# Editing a nanobody against FI09246p

The target was FI09246p, a protein from Diptera (the true flies), and the sequence used may be just one of its domains. The site combined a helix end, short strands and adjoining loops, offering charged side chains, a hydrophobic patch and exposed backbone.

Target sequence: MVVEENCSMHHLERELDLELEIDMAMECAPIGRTIKSALLRAQSEARVIVGLSAAINVLSKSPEGSLFCLMAQPKDGDSATHMHEVLLEAFCYENDIYVIKVDDATKLSRILGQDSVESCCLVQKVWADAPEEQLTKAENQLVDYCEAHWDAPQQPIVQLPAV

Starting binder, a 121-residue nanobody: QVQLVESGGGLVQAGGSLRLSCAASGFTLSDVLTHWYRQAPGKEREWVAAIRPDDDDTHYADSVKGRFTISRDNAKNTVYLQMNSLKPEDTAVYYCNVRLNSSSGTAETYWGQGTQVTVSA

The two are predicted to dock like this:
Amino acid sequence: MVVEENCSMHHLERELDLELEIDMAMECAPIGRTIKSALLRAQSEARVIVGLSAAINVLSKSPEGSLFCLMAQPKDGDSATHMHEVLLEAFCYENDIYVIKVDDATKLSRILGQDSVESCCLVQKVWADAPEEQLTKAENQLVDYCEAHWDAPQQPIVQLPAV
Amino acid sequence: QVQLVESGGGLVQAGGSLRLSCAASGFTLSDVLTHWYRQAPGKEREWVAAIRPDDDDTHYADSVKGRFTISRDNAKNTVYLQMNSLKPEDTAVYYCNVRLNSSSGTAETYWGQGTQVTVSA
Repeated sequence: MVVEENCSMHHLERELDLELEIDMAMECAPIGRTIKSALLRAQSEARVIVGLSAAINVLSKSPEGSLFCLMAQPKDGDSATHMHEVLLEAFCYENDIYVIKVDDATKLSRILGQDSVESCCLVQKVWADAPEEQLTKAENQLVDYCEAHWDAPQQPIVQLPAV
Repeated sequence: QVQLVESGGGLVQAGGSLRLSCAASGFTLSDVLTHWYRQAPGKEREWVAAIRPDDDDTHYADSVKGRFTISRDNAKNTVYLQMNSLKPEDTAVYYCNVRLNSSSGTAETYWGQGTQVTVSA
């Protein structure tokens, strides 16, 4: 990686460098910000189902219309939520719905504009069987993220932005 | 109050054309994702086309791609489905459909009453 020497000797730190930093920051944005972007776009199109019970109901009727299921870790001692999330996760894997685990239900709820704390939401496709080329840029990034971790022995937990 | 009213259906011979309309009241169509669905007798309802609110991007089922065009007239708060080169298998009741966010932020679905399209051989 001798490239750093050359960059430090050139006239690259001008206004072009600022634009490169902005572009790289956008390209290297933490996956948590990508989740927020995807959720806000889907919500603007009324494609987000909020809540564990609502997600289970939708999936029992028409699983093929769903793209992502976001799950925050249940609180200790909340066995009912834990059980439902375990079952929902298994159902999603069987139906090729990507599961994304997130760190905090309060952050998730805040992104979705919810007064109550919700631990789960479902992001739906524009239509059932929508191909990947019809996904938004943020949604494609999330698909790539999920596929990069598909074979991992443990699912990573994504840190959502606080704001 | 949210309402969707479809019109423009009828009987047409194969190869012909029809234009369906979906007039909306109680909300602004340009702010929402709008779909056309259809249901043939004895079959499940199937998706036909969609128009997105942000960039007005349009999407079509493979069975209608190249023959049907979805569009929106914001001044009339109306979405259209232009159907060309109609085939007998396009015979169905056609429904428009929108999703709106409730005050809780979760999506809720609204359907129109439907309009019958019959394509004779």

Residues are numbered sequentially along each chain, without an antibody numbering scheme. All structures and outcomes here were computed, and none was tested by experiment.

At the start, the binder's CDR3 loop ran along the target stretch from Gln43 to Val50. Its CDR1, CDR2 and framework met target Glu45, Val126 and Trp127. A script chose the edits, applying each set to the current lead, the best design up to that point.

## Step 1: A50E

A50E ranked lower than the starting design, which remained the current lead. Binder Ala50, in CDR2, had only grazed target Val126, whereas glutamate rested against both Val126 and Trp127. The extra contact probably came at a cost, since a carboxylate beside hydrophobic residues gives up water without gaining a charged partner.

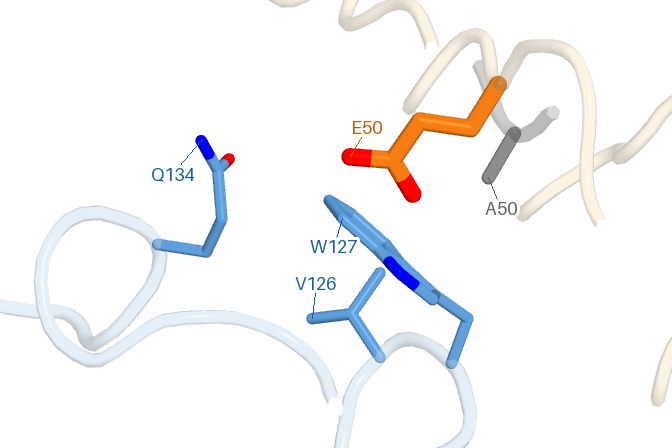
A50E near target Val126, Trp127 and Gln134, with the old side chain in gray, the new one in orange and target residues in blue. These views use one predicted model apiece and draw its polar contacts as dashes; only those that persist from model to model count as bonds in the text.

## Step 2: D31Y + R52Y + D54E + G105V

Predicted affinity was far lower with D31Y + R52Y + D54E + G105V, and the variant could not be placed reliably. In CDR2, binder Arg52 and Asp54 had formed salt bridges with target Glu45 and Arg41, respectively. Binder Asp31 and Gly105 had made only light contact. Disturbing the charge pairs may have mattered, but no single edit could be blamed.

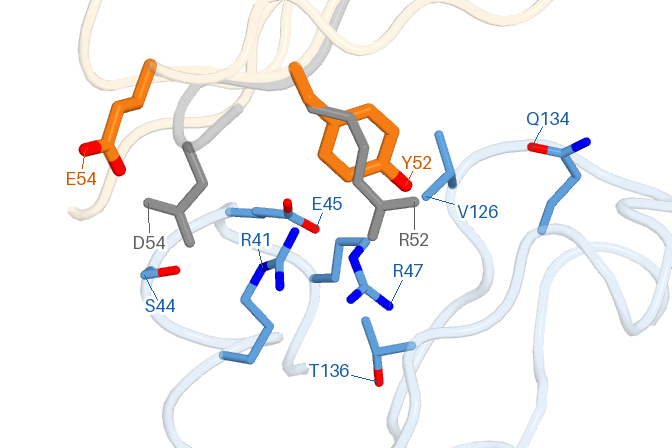
R52Y and D54E, superimposed on the current lead's pose, near target Arg41, Glu45, Arg47 and Gln134.

## Step 3: N101G

N101G was predicted to diminish binding. Binder Asn101, in CDR3, had hydrogen-bonded to the backbone of target Gln43 and leaned on Ala46. Glycine lost the bond and scarcely reached Ala46, suggesting that the short amide side chain helped fasten the loop to the helix end.

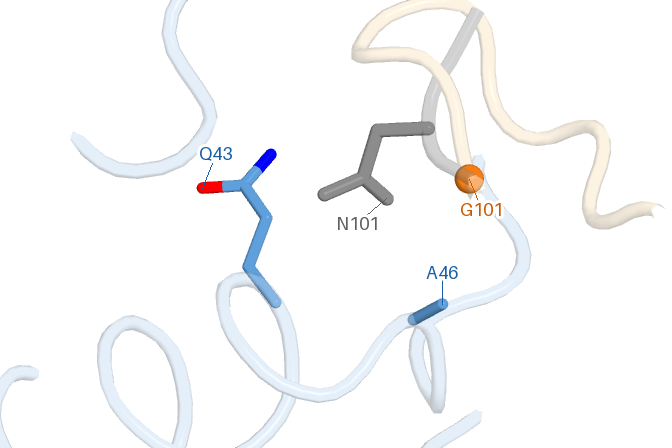
N101G beside target Gln43 and Ala46.

## Step 4: L33R + D54R + L100Y + A107H

L33R + D54R + L100Y + A107H ranked far lower and yielded no dependable model of the complex. Binder Leu33, in CDR1, had lain against target Glu45, Arg47 and Val126, and binder Asp54 had paired with target Arg41. Arginines at both positions could have been repelled by the target's own. The CDR3 edits also added bulk near target Ala46, so the cause stayed unresolved.

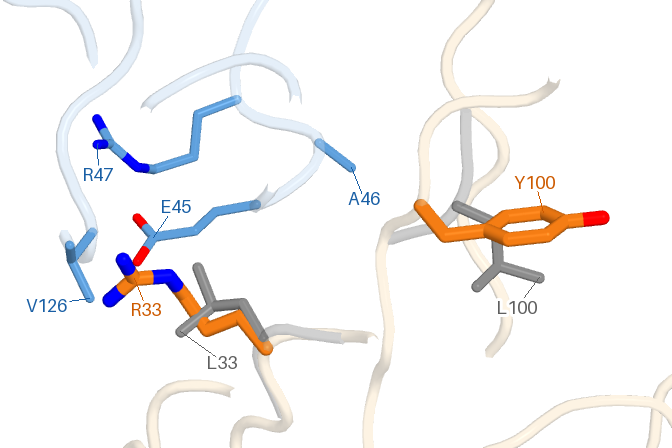
L33R and L100Y, overlaid on the current lead's pose, with target Glu45, Ala46, Arg47 and Val126.

## Step 5: R52T

With R52T, predicted affinity fell steeply, and no trustworthy binding arrangement emerged. Although binder Arg52 sat near the like charges of target Arg41 and Arg47, it supplied the salt bridge to Glu45 and a hydrogen bond to the Gln134 backbone. Threonine, neutral and much shorter, presumably could replace neither.

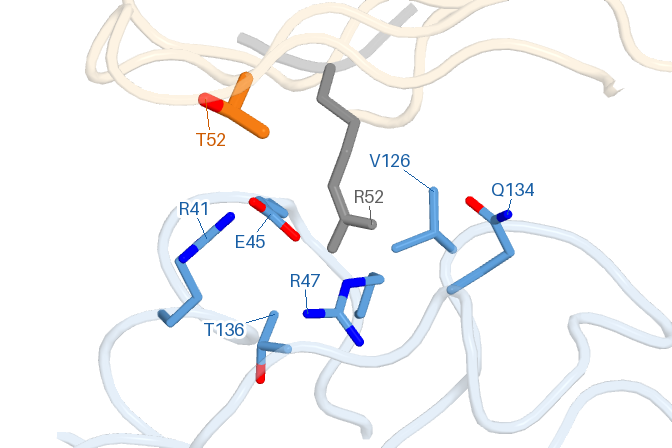
R52T among target Arg41, Glu45, Arg47 and Gln134.

## Step 6: H35P + D54Y + D55E + G105A

The combination H35P + D54Y + D55E + G105A ranked lower. Binder Ala105 gained a backbone hydrogen bond and side-chain contact with target Val50, but the other edited residues had no consistent partners. Binder His35's bond to the target Val126 backbone disappeared, as did Asp54's salt bridge and binder Arg99's bond to target Gln124. These losses apparently outweighed the gain.

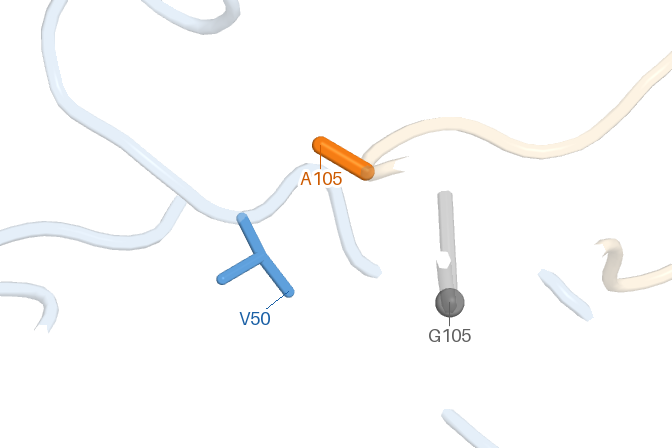
G105A beside target Val50, with the earlier binder superimposed on the new pose.

## Step 7: A107T

A107T was predicted to boost binding and became the current lead. Like alanine, binder Thr107 in CDR3 sat against target Ala46. Yet this model lacked both the earlier backbone bond to target Val48 and binder Arg99's bond to target Gln124, so the contacts did not explain the improvement.

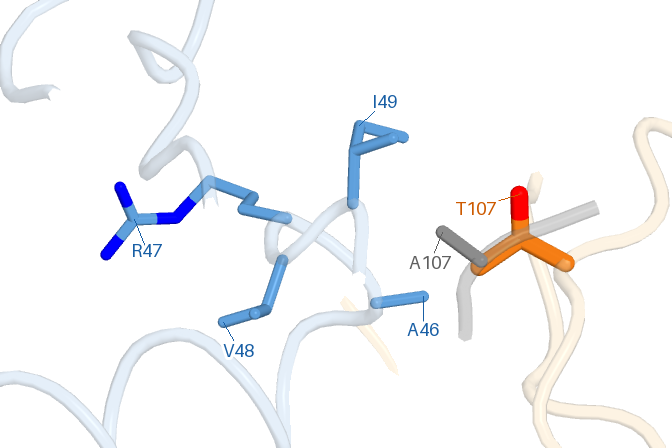
A107T alongside target Ala46, Arg47, Val48 and Ile49.

## Step 8: R52Y

R52Y ranked far below the current lead, with no credible placement on the target. As in step 5, the edit removed the charge that had paired with target Glu45 and the group that had bonded to the Gln134 backbone. In this background, a large aromatic ring seemed no better a substitute than threonine.

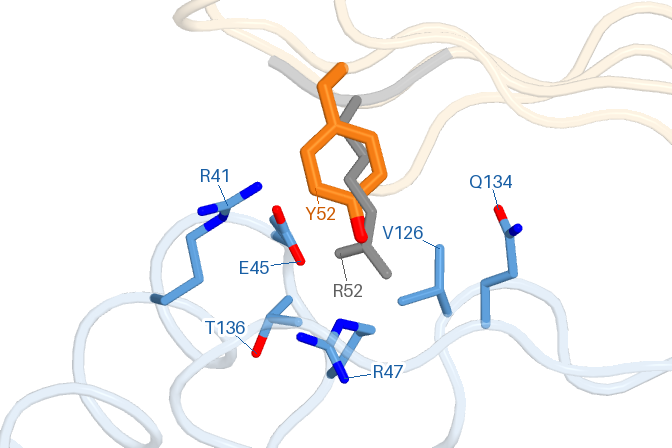
R52Y near target Arg41, Glu45, Arg47 and Gln134.

## Step 9: S104E

S104E left predicted affinity about the same and was not kept. Binder Ser104, in CDR3, had no regular partner, and glutamate merely brushed target Gln114. The position probably faced enough solvent to accept a charge with little consequence.

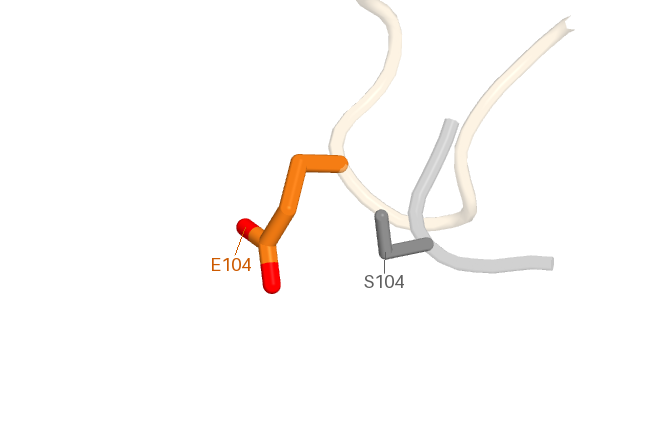
S104E, with no target residue close enough to be drawn.

## Step 10: A50T + R52Y + S103T + S104E

A50T + R52Y + S103T + S104E ranked higher, and all four edits entered the current lead. Binder Thr50 settled against target Trp127, while Tyr52 gave up arginine's bonds and only skimmed target Glu45 and Val126. Binder Thr103 made no lasting contact, and Glu104 lay lightly against target Gln114.

The interface also shifted elsewhere. The binder's framework Tyr37 bonded to the target Ala128 backbone, and binder Arg99 bonded to target Gln124 and the Val126 backbone. Binder Leu33 and Pro53 lost some packing. R52Y had ranked far lower alone, so its effect evidently depended on the accompanying edits.

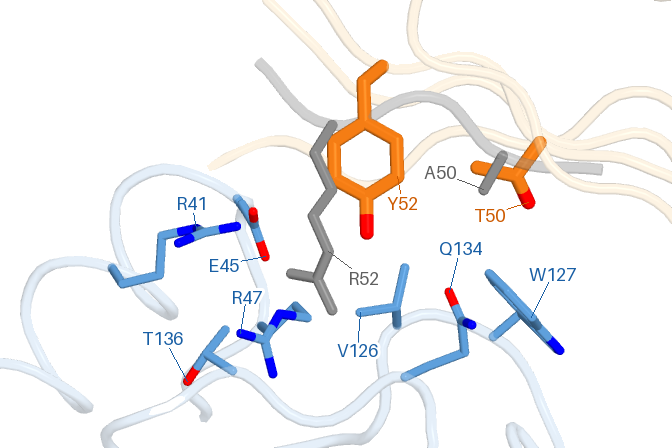
R52Y and A50T near target Glu45, Val126, Trp127 and Gln134.

## Step 11: T50A

The reversion T50A was predicted to diminish binding sharply, leaving the binder's position uncertain. It removed the threonine that had rested on target Trp127, and showed that the current lead depended on that residue. A small, neutral, branched side chain plausibly filled this space without the charge penalty suspected in step 1, which seemed especially important once binder Arg52 was gone.

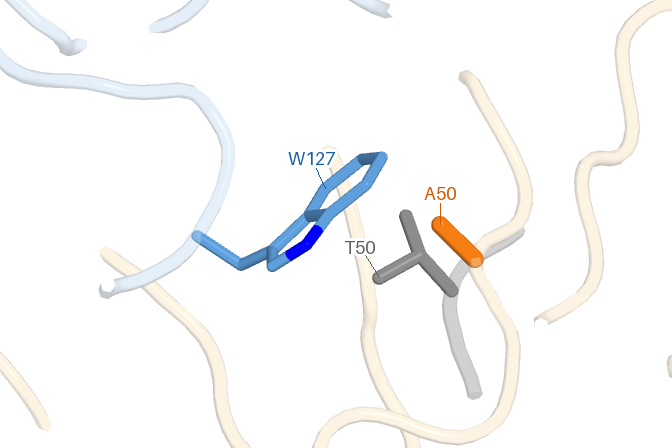
T50A next to target Trp127.

## Step 12: T50Y + N101G + T106K + T107D

Predicted affinity was much lower for T50Y + N101G + T106K + T107D, which produced no convincing complex. In the current lead's model, binder Asn101 bonded to the target backbone at Gln43, Thr106 at Val50, and Thr107 at Ala46 and Val48. Thr107 also lay against target Ala46 and Ile49. The edits replaced all these residues and put a bulky ring beside target Trp127, so their effects could not be separated.

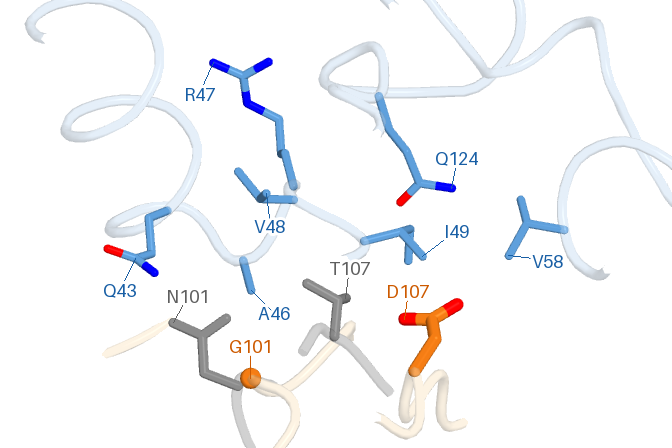
T107D and N101G, placed on the current lead's pose, near target Gln43, Ala46, Val48 and Ile49.

## Step 13: T107G

T107G ranked higher and took over as the current lead. Binder Gly107 gave up threonine's packing but made a backbone-to-backbone hydrogen bond with target Val48. Binder Arg99 now lay against target Ala46 and Arg47, and the backbone of binder Glu104 bonded to target Gln114, although binder His59 lost its bond to target Gln134. Removing the side chain may have let CDR3 settle closer to the strand.

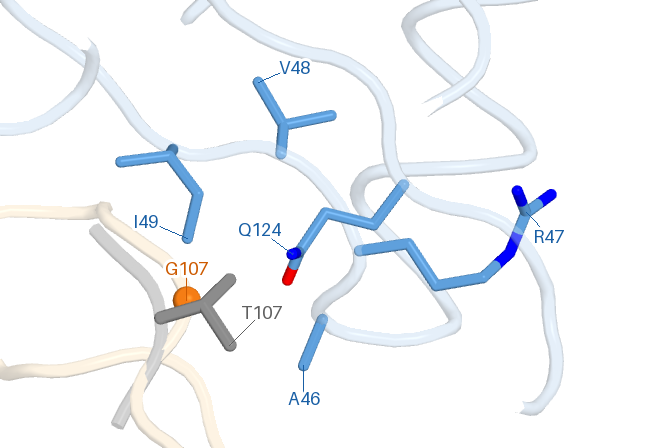
T107G with target Ala46, Arg47, Val48, Ile49 and Gln124.

## Step 14: G107L

G107L lowered predicted affinity and was dropped. Leucine contacted target Ala46 and Ile49, and binder Tyr52 and His59 gained bonds to target Gln134. However, the backbone bond to target Val48 vanished, and binder Arg99 lost its hold on target Ala46, Arg47 and Gln124. Leucine probably displaced more useful contacts. Size alone was not the explanation, because threonine had outranked alanine here.

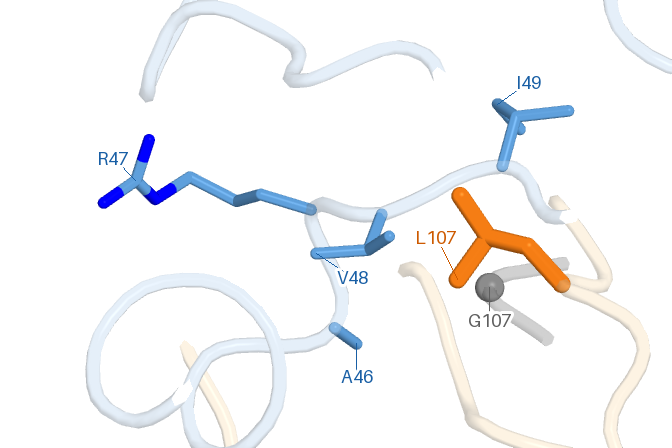
G107L against target Ala46, Arg47, Val48 and Ile49.

## Step 15: Y52M + R99F + L100F + T106V

Y52M + R99F + L100F + T106V ranked far lower, and its binding geometry could not be established. Binder Arg99 had bonded to target Gln124 and the backbone of Lys125 and Val126, and binder Thr106 to the backbone of target Val48 and Val50. Phenylalanine and valine side chains cannot make such bonds. That seemed a likelier cause than the edits at the lightly engaged Tyr52 and Leu100, though this step could not distinguish them.

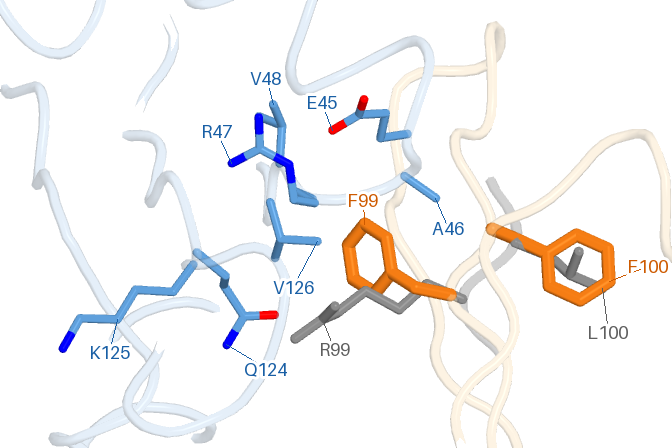
R99F and L100F, overlaid on the current lead's pose, near target Ala46, Arg47, Gln124, Lys125 and Val126.

## Step 16: R99Y

R99Y was predicted to diminish binding severely, and no reliable pose was found. Binder Arg99 had tied two target segments together, touching Ala46 and Arg47 while hydrogen-bonding along Gln124 to Val126. A rigid ring with one hydroxyl presumably could not match arginine's flexible reach and multiple hydrogen-bond donors.

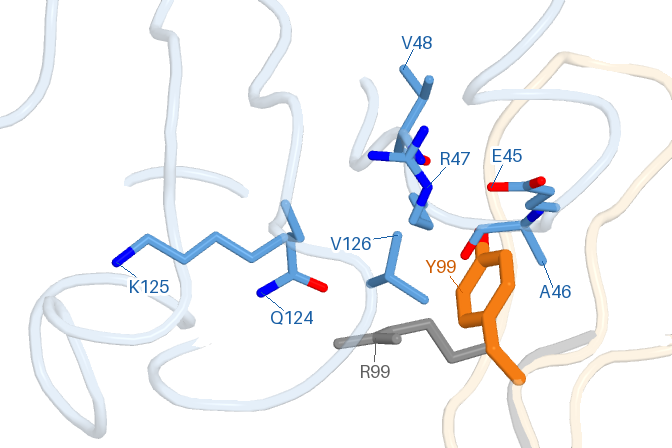
R99Y amid target Ala46, Arg47, Gln124, Lys125 and Val126.

## Step 17: L100Y

L100Y ranked lower than the current lead. Like leucine, binder Tyr100 made only glancing contact with target Ala46. Its neighbor Arg99, however, lost its bonds to the target backbone at Lys125 and Val126 and gained one at Ala46. The ring may therefore have acted indirectly, by repositioning that arginine.

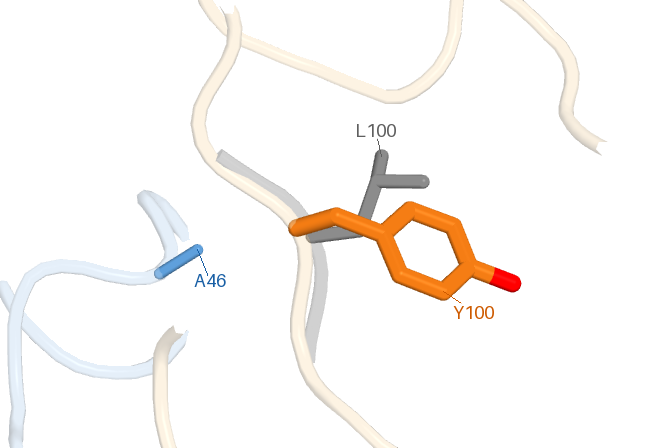
L100Y near target Ala46.

## The final design

The best design came from step 13 and carried A50T + R52Y + S103T + S104E + A107G relative to the start. It ranked far higher than the starting nanobody, and its interface was predicted with confidence.

Final sequence: QVQLVESGGGLVQAGGSLRLSCAASGFTLSDVLTHWYRQAPGKEREWVATIYPDDDDTHYADSVKGRFTISRDNAKNTVYLQMNSLKPEDTAVYYCNVRLNSTEGTGETYWGQGTQVTVSA

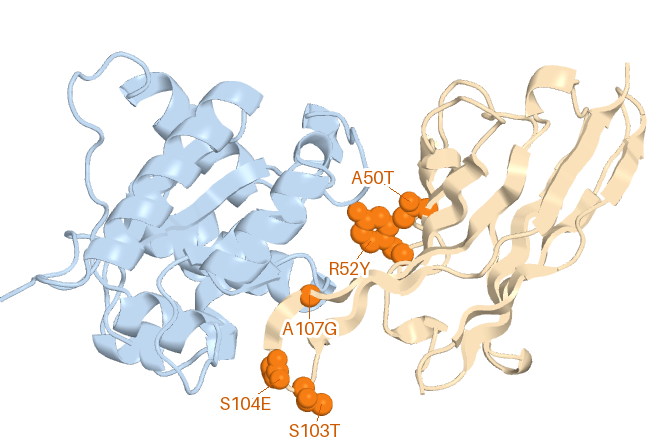
The final complex, with the target in pale blue, the binder in pale orange and side chains that differ from the start as orange spheres.

## What this target wants from a binder

The predictions favored a CDR3 that hydrogen-bonded to exposed target backbone. Arginine at binder position 99 reached target Gln124 to Val126, and asparagine at 101 held the Gln43 backbone. Glycine, the best-ranked residue tried at 107, paired with target Val48. Binder Thr106 bonded to target Val48 and Val50, though it was never edited alone.

At the hydrophobic patch, the predictions favored a small, neutral threonine at binder position 50, which joined binder Trp47 and His59 around target Trp127. Binder Leu33, His35 and Tyr37 met target Glu45, Val126 and Ala128, respectively. Position 52 depended on context: arginine was preferred alongside Ala50, while tyrosine was tolerated in designs carrying Thr50. Position 104 accepted serine or glutamate.

The predictions argued against glutamate at binder position 50, tyrosine at 99 or 100, glycine at 101 and leucine at 107. Added contact was not enough to raise predicted affinity when it placed a charge against the hydrophobic patch or cost Arg99 its hydrogen bonds.